The target is dTDP-4-dehydrorhamnose 3,5-epimerase from Burkholderiales: MESPVAGLEIWKQRGELKYELSLPVETPSNNVIKGLHFHAYKDLRRQWRMMVKAALKGQKPEAPVERSFLVVTRECAGGGLDWDNAYGGMKPMLDCLVAPSDKNPDGLGLILDDNPKAMPFPPFVRQLPAKRGAGRTLVQIYELTT

The starting design is a 76-residue minibinder: MKEMSDLEYLLEKILKDAEEGGSREQVISYTKVISVVTDKRSKEIGKKLLELINSPNFDKKEVAEKVKEYIEEERQ

Predicted starting complex, target first:
């Protein structure tokens, strides 16, 4: 088992791997997201919800992970996105991971929220090459021990 | 609120993109989502559509016609 950040404080606090989701599409660039009007954004979020739900393979989340750490691997063509675009582009997927709310009914409740209280550390994001059309996203969700 | 099945919703999206000049990459993405919906019918449809889209002879009109057939079957 190999961790590229094994010496960091976050990896010391890392506890149980609660979810590992293999999603068949890479997360989009923030440039795509910031150009969408409301209806288009909701359509994109619905698609991400379908993918996350399928990746759970019938597992039903019991209670959201209250303090979580996410490791996100984008497998993408073309050398990867600038980091600001990669981080911003995760928003529709993250909306599907959090607990549902009136403003975001599409949440599936894997994690409590994506604010600093519920996610004390930013997601660790890596980008790996893929052939055109074969992009994917792997999401690993850890419950923090402390 | 009226709701379509997830399969019908995705098929309608593919049809709209195929007829209205959506990108091949967007059509591939919708089709990949169909392939992961958990029921057997959706997986079969997704596999067939991906075969058409990945063909060296990719033709949006052929994909659109096939998608129309699947939509009609879903409405049975």
């Amino acid at each position: 088992m190999e961790s590229p950040v094994a010496g960091l404080e976050i990896w010391k606090q890392r506890g149980e791997l609660k979810y590992e989701l293999s999603l068949p599409v890479e997360t989009p660039s923030n440039n795509v997201i910031k150009g969408l009007h409301f209806h288009a954004y909701k359509d994109l979020r619905r698609q991400w919800r379908m993918m996350v739900k399928a990746a759970l393979k019938g597992q039903k989340p019991e209670a959201p992970v209250e303090r979580s750490f996410l490791v996100v691997t984008r497998e993408c063509a073309g050398g990867g996105l600038d980091w600001d675009n990669a981080y911003g582009g995760m928003k529709p997927m993250l909306d599907c991971l959090v607990a549902p709310s009136d403003k975001n009914p599409d949440g599936l409740g894997l994690i409590l929220d994506d604010n600093p209280k519920a996610m004390p550390f930013p997601p660790f994001v890596r980008q790996l090459p893929a052939k055109r059309g074969a992009g994917r996203t792997l999401v690993q969700i850890y419950e923090l021990t402390t | 609120m009226k709701e379509m099945s997830d399969l019908e919703y995705l098929l309608e999206k593919i049809l709209k993109d195929a007829e209205e000049g959506g990108s091949r990459e967007q059509v591939i993405s919708y089709t990949k989502v169909i392939s992961v919906v958990t029921d057997k019918r959706s997986k079969e449809i997704g596999k067939k559509l991906l075969e058409l889209i990945n063909s060296p002879n990719f033709d949006k009109k052929e994909v659109a016609e096939k998608v129309k057939e699947y939509i009609e079957e879903e409405r049975q």

The site centers on a target helix carrying charged Asp43 and Arg46, polar Gln47, and a hydrophobic patch of Met50, Met51 and Ala54. Target loops around Pro24 and Arg132 complete it. The binder's first helix meets the charged pair, while its second covers the patch and reaches the loops. All structures and outcomes here are model predictions, so experiments might tell a different story. Each candidate is built on and compared with the template, the best design so far.

What does Y9T do in the binder's first helix? It is predicted to impair binding. Tyr9 hydrogen-bonds to the target's Asp43 and lies against Arg46 and Met50. Threonine keeps a hydroxyl but probably lacks the reach, and the candidate cannot be placed reliably on the target.

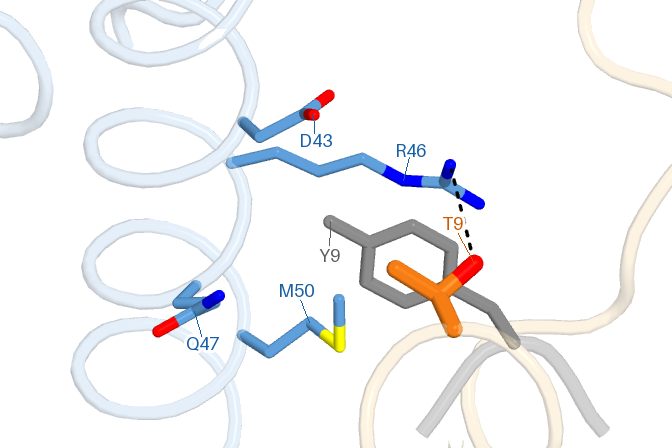
Y9T, with the old side chain gray, the new one orange, and target residues Asp43, Arg46, Gln47 and Met50 blue. Each close-up shows one of several predicted models, with close polar atoms joined by dashes; the description keeps to bonds found in a majority of the models.

How about I28V+K32R in the second helix? Predicted affinity falls. Ile28 only grazes the target's Gly133, whereas Lys32 hydrogen-bonds to the target backbone at Pro24, Gly133 and Gly135. The candidate's placement is uncertain. Arginine's broad tip may fit poorly among those backbone groups, but neither mutation is tested alone.

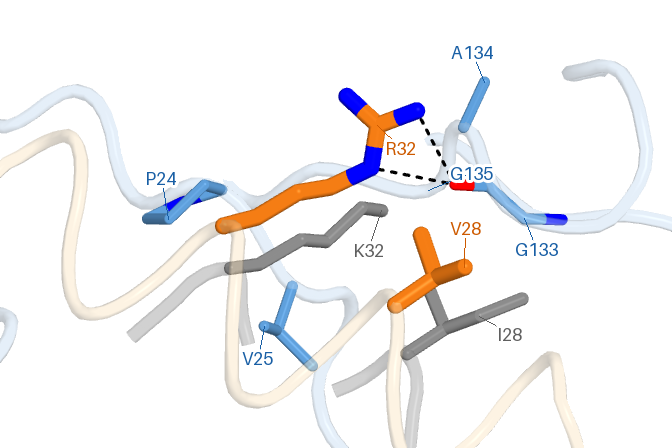
I28V+K32R beside the target's Pro24, Val25, Gly133, Ala134 and Gly135.

What if Y30K replaces a ring on that helix with lysine? This is predicted to improve binding greatly, and the candidate becomes the template. Tyr30 rests against the target's Gln47, which Lys30 hardly reaches. Reduced contact does not itself explain the gain, though a flexible chain may relieve crowding.

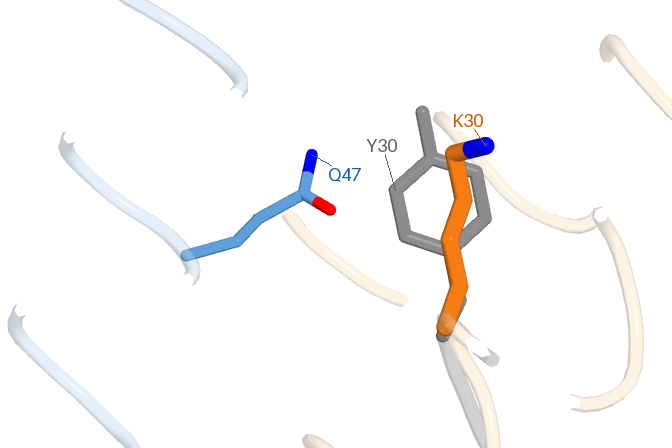
Y30K next to the target's Gln47.

Does K13N+V33I, spanning both helices, make a difference? It is predicted to be neutral, so the template stays. Asn13 gives up lysine's salt bridge to the target's Asp43, while Ile33 keeps valine's contacts with target Met50 and Met51 and adds Gln47. The binder's Lys32 and Val36 also lose contact with target Val25 and Met51, respectively. Gains and losses may cancel.

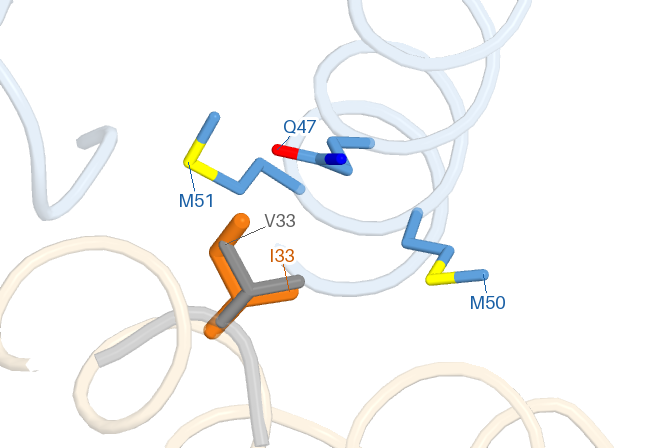
V33I among the target's Gln47, Met50 and Met51.

What follows from V67I in the fourth helix? The candidate is expected to be a weaker binder. Neither side chain makes lasting contact with the target, but the binder's Tyr9 no longer lies against target Asp43. The extra methyl group may act indirectly, through the binder's own packing.

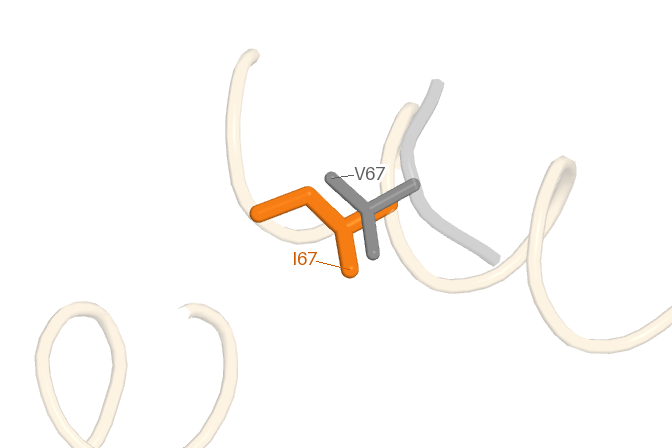
V67I, with no target residue close enough to show.

How does K13Q+I28K fare across the first two helices? The pair is predicted to be deleterious. Lys28 sits more fully against the target's Gly133 than isoleucine does, but Gln13 trades the salt bridge for glancing contact with target Asp43 and Gln47. The binder's Tyr9 also loses its packing against Asp43. Losing the charge pair plausibly contributes, although its share is not isolated.

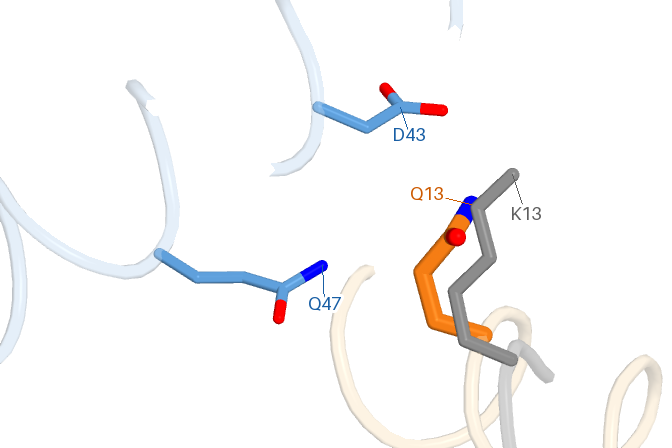
K13Q near the target's Asp43 and Gln47.

What happens with V33A in the second helix? Predicted affinity falls sharply. Val33 nestles against the target's Met50 and Met51, and with alanine no dependable binding arrangement emerges. A lone methyl group probably cannot cover the hydrophobic surface that branched valine does.

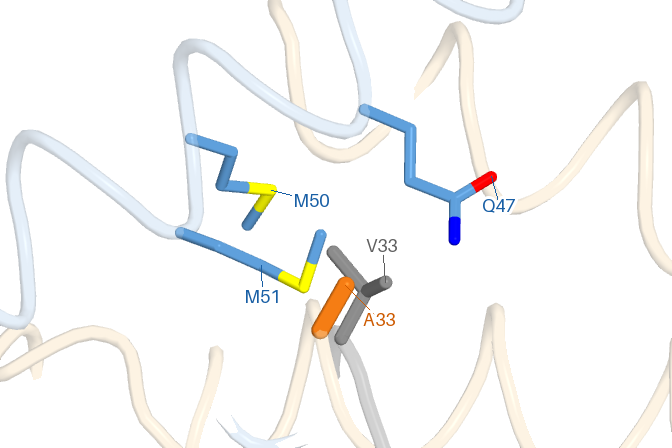
V33A facing the target's Gln47, Met50 and Met51.

And Y9S, back on the first helix? It is predicted to impair binding severely. Ser9 keeps neither tyrosine's hydrogen bond to the target's Asp43 nor its packing against Asp43, Arg46 and Met50. The binder's Lys13 gains some contact with Asp43, evidently too little to compensate. Together with Y9T, this suggests that a hydroxyl needs the ring's length and surface here.

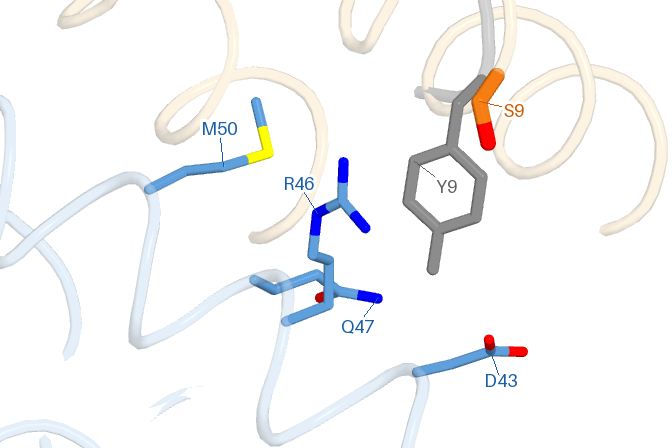
Y9S with the target's Asp43, Arg46, Gln47 and Met50.

What comes of V27I+V37L, in the second helix and the loop after it? Predicted affinity rises, and both mutations join the template. Neither position holds a steady contact with the target, before or after. Elsewhere, binder Lys30 settles against target Gln47, and binder Lys32 loses its packing against target Pro24. The larger side chains may adjust how the helix sits, but the contacts give no clear explanation.

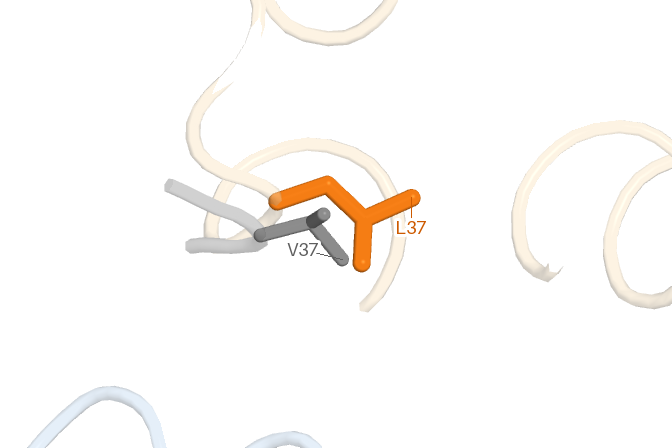
V37L, with no target residue near enough to draw.

Where does E25W+I28S, early in the second helix, take the design? This candidate is expected to be a stronger binder and becomes the template. In the previous template, Glu25 only brushes the target's Arg132. Trp25 instead spreads over target Val25, Glu26 and Pro28 and hydrogen-bonds to Glu26, while Ser28 drops isoleucine's faint contact with target Gly133. A broad ring with a hydrogen-bond donor seems suited to this loop, though the gain belongs to the pair.

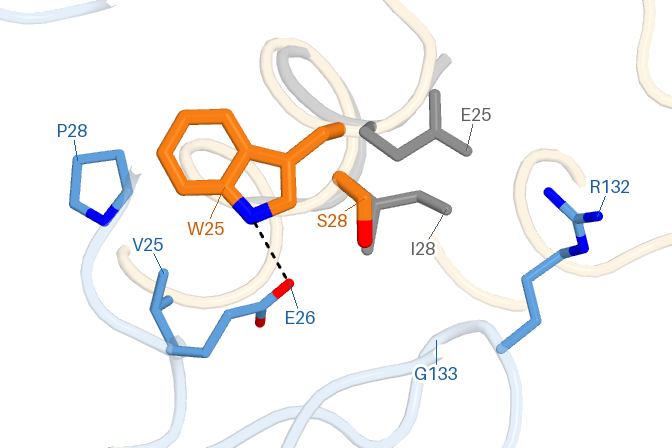
E25W+I28S beside the target's Val25, Glu26, Pro28, Arg132 and Gly133.

What if K13H+V33F puts a ring on each of the first two helices? The combination is predicted to be strongly deleterious. It replaces both the lysine paired with target Asp43 and the valine seated on target Met50 and Met51, leaving the binder's position unresolved. Phenylalanine may be too bulky, and mostly uncharged histidine is a poor salt-bridge partner, so either could contribute.

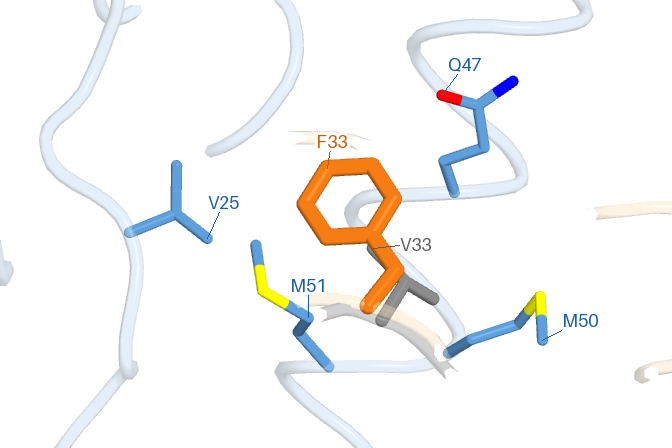
V33F among the target's Val25, Gln47, Met50 and Met51.

How does the second helix respond to V33S+V36Y? Predicted affinity drops steeply. The two valines together cover the target's Pro24, Met50, Met51 and Ala54, and without them no convincing complex is modelled. Serine brings a polar group to an oily patch and tyrosine may overfill it, but their effects cannot be separated.

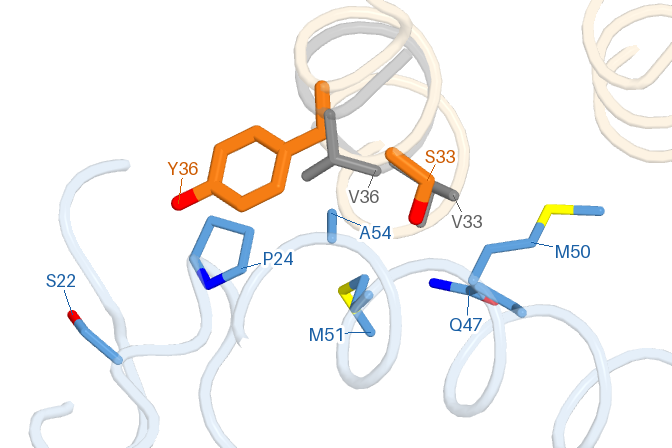
V33S+V36Y with the target's Ser22, Pro24, Gln47, Met50, Met51 and Ala54.

What about N54V in the third helix? It is predicted to be beneficial and is carried forward. Asn54 skims the target's Gly133, whereas Val54 makes a backbone hydrogen bond to target Arg132. The binder's Trp25 now reaches target Val32 and Leu44 and shifts its hydrogen bond to the backbone of Glu26, although binder Tyr9 loses contact with target Met50. Since valine's side chain cannot hydrogen-bond, the benefit may come from a subtle reseating of the binder.

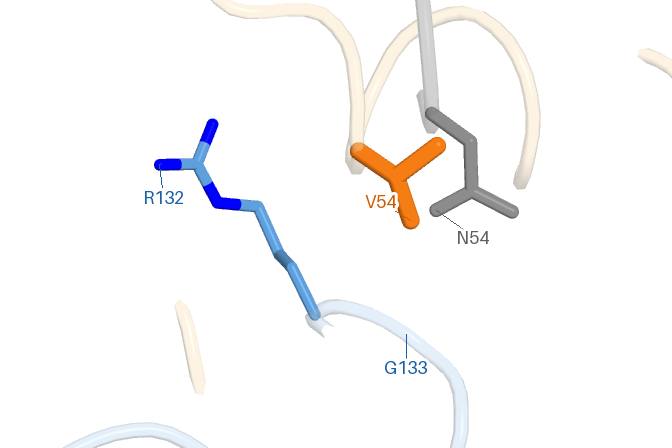
N54V alongside the target's Arg132 and Gly133.

What is the effect of L37G, in the loop after the second helix? The candidate is expected to be a much weaker binder. Leu37 makes only marginal contact with the target's Met50, yet the glycine version has no well-defined placement. Removing the side chain and freeing the backbone may unsettle the neighboring helix.

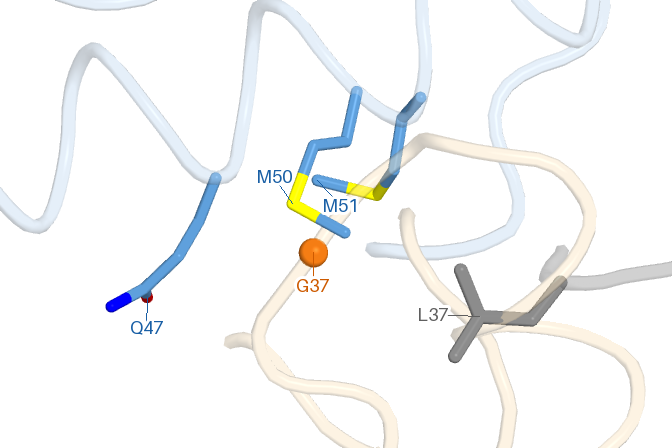
L37G overlaid on the template's pose, near the target's Gln47, Met50 and Met51.

How does V36K play out at the end of the second helix? It is predicted to impair binding greatly. Val36 fits against the target's Pro24, Met51 and Ala54, and with lysine the docking becomes uncertain. Those nonpolar neighbors probably offer nothing to offset the cost of burying a charge.

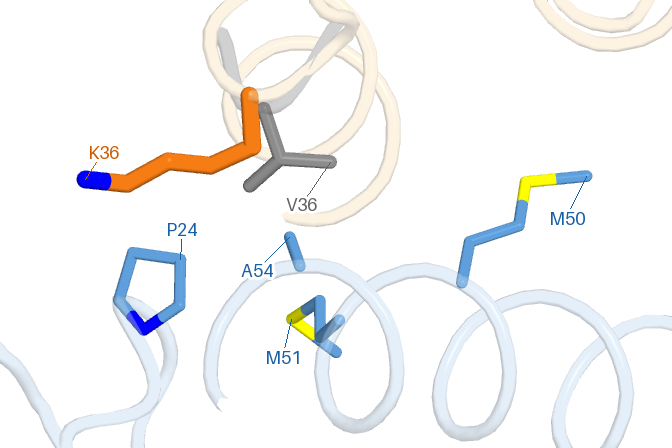
V36K facing the target's Pro24, Met50, Met51 and Ala54.

What does the charge reversal R24D do at that helix's other end? Predicted affinity falls a long way. Arg24 sits near the target's Arg132, also positive, so aspartate might seem the natural partner, yet the candidate finds no reliable binding position. The contacts do not explain this result.

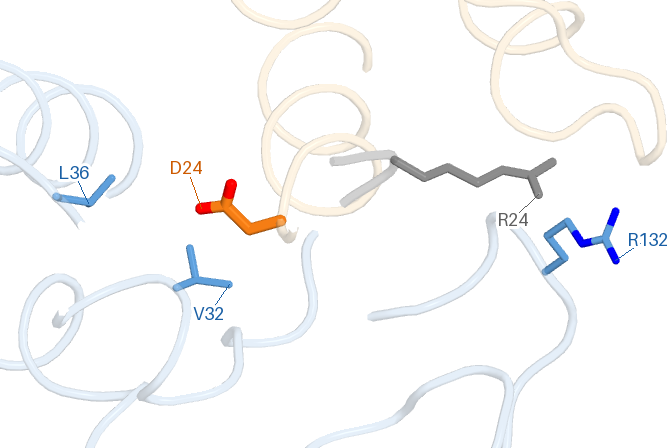
R24D overlaid on the template's pose, with the target's Val32, Leu36 and Arg132.

Does S55Q, in the loop after the third helix, change anything? Predicted affinity stays about level, and the mutation is not kept. Serine and glutamine both only graze the target's Arg132, so the longer polar side chain appears to add little.

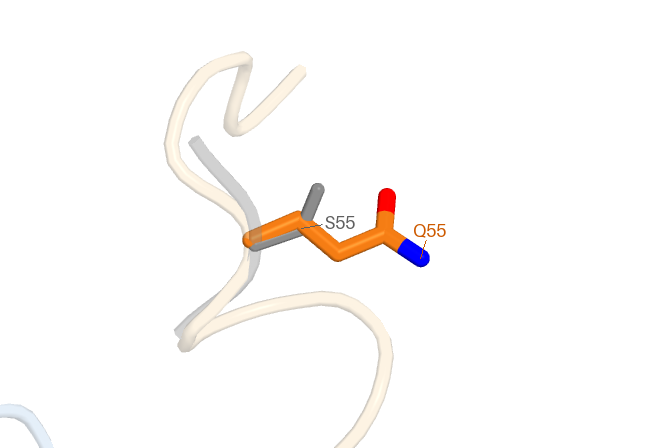
S55Q, with no target residue within drawing range.

The best design carries Y30K, V27I+V37L, E25W+I28S and N54V, and is expected to be a far stronger binder than the start, with a confidently modelled interface: MKEMSDLEYLLEKILKDAEEGGSRWQISSKTKVISVLTDKRSKEIGKKLLELIVSPNFDKKEVAEKVKEYIEEERQ

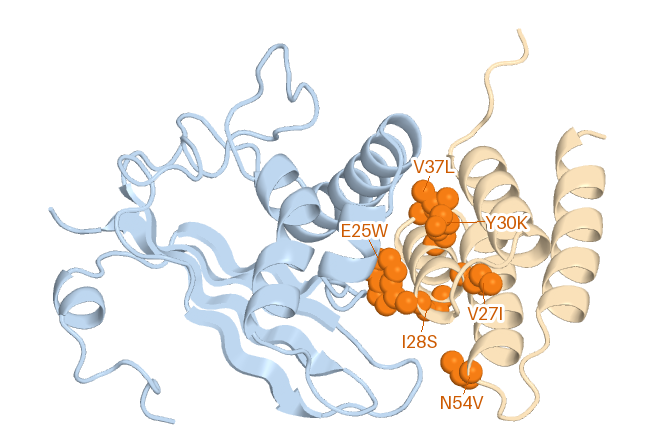
The final complex, with the target pale blue, the binder pale orange, and side chains that differ from the start as orange spheres.

For this target, the predictions favor compact, branched hydrophobic residues at binder positions 33 and 36, covering the target's Met50, Met51, Ala54 and Pro24. On the first helix they favor Tyr9, long enough to hydrogen-bond to target Asp43 and Gln47. Around it, the best design keeps Leu10 against target Met50, with Asp6 and Lys13 forming salt bridges to target Arg46 and Asp43.

Toward the target's loops, the favored design uses Lys32 to pair with Glu26 and bond to the backbone of Gly133 and Gly135, and Trp25 to cover the surface around Val25 and Pro28. Within the binder, lysine is preferred to tyrosine at 30, and valine to asparagine at 54. The predictions argue against short polar residues at 9, alanine at 33 and lysine at 36. They also disfavor aspartate at 24, glycine at 37 and isoleucine at 67, even though these positions make little or no direct contact with the target.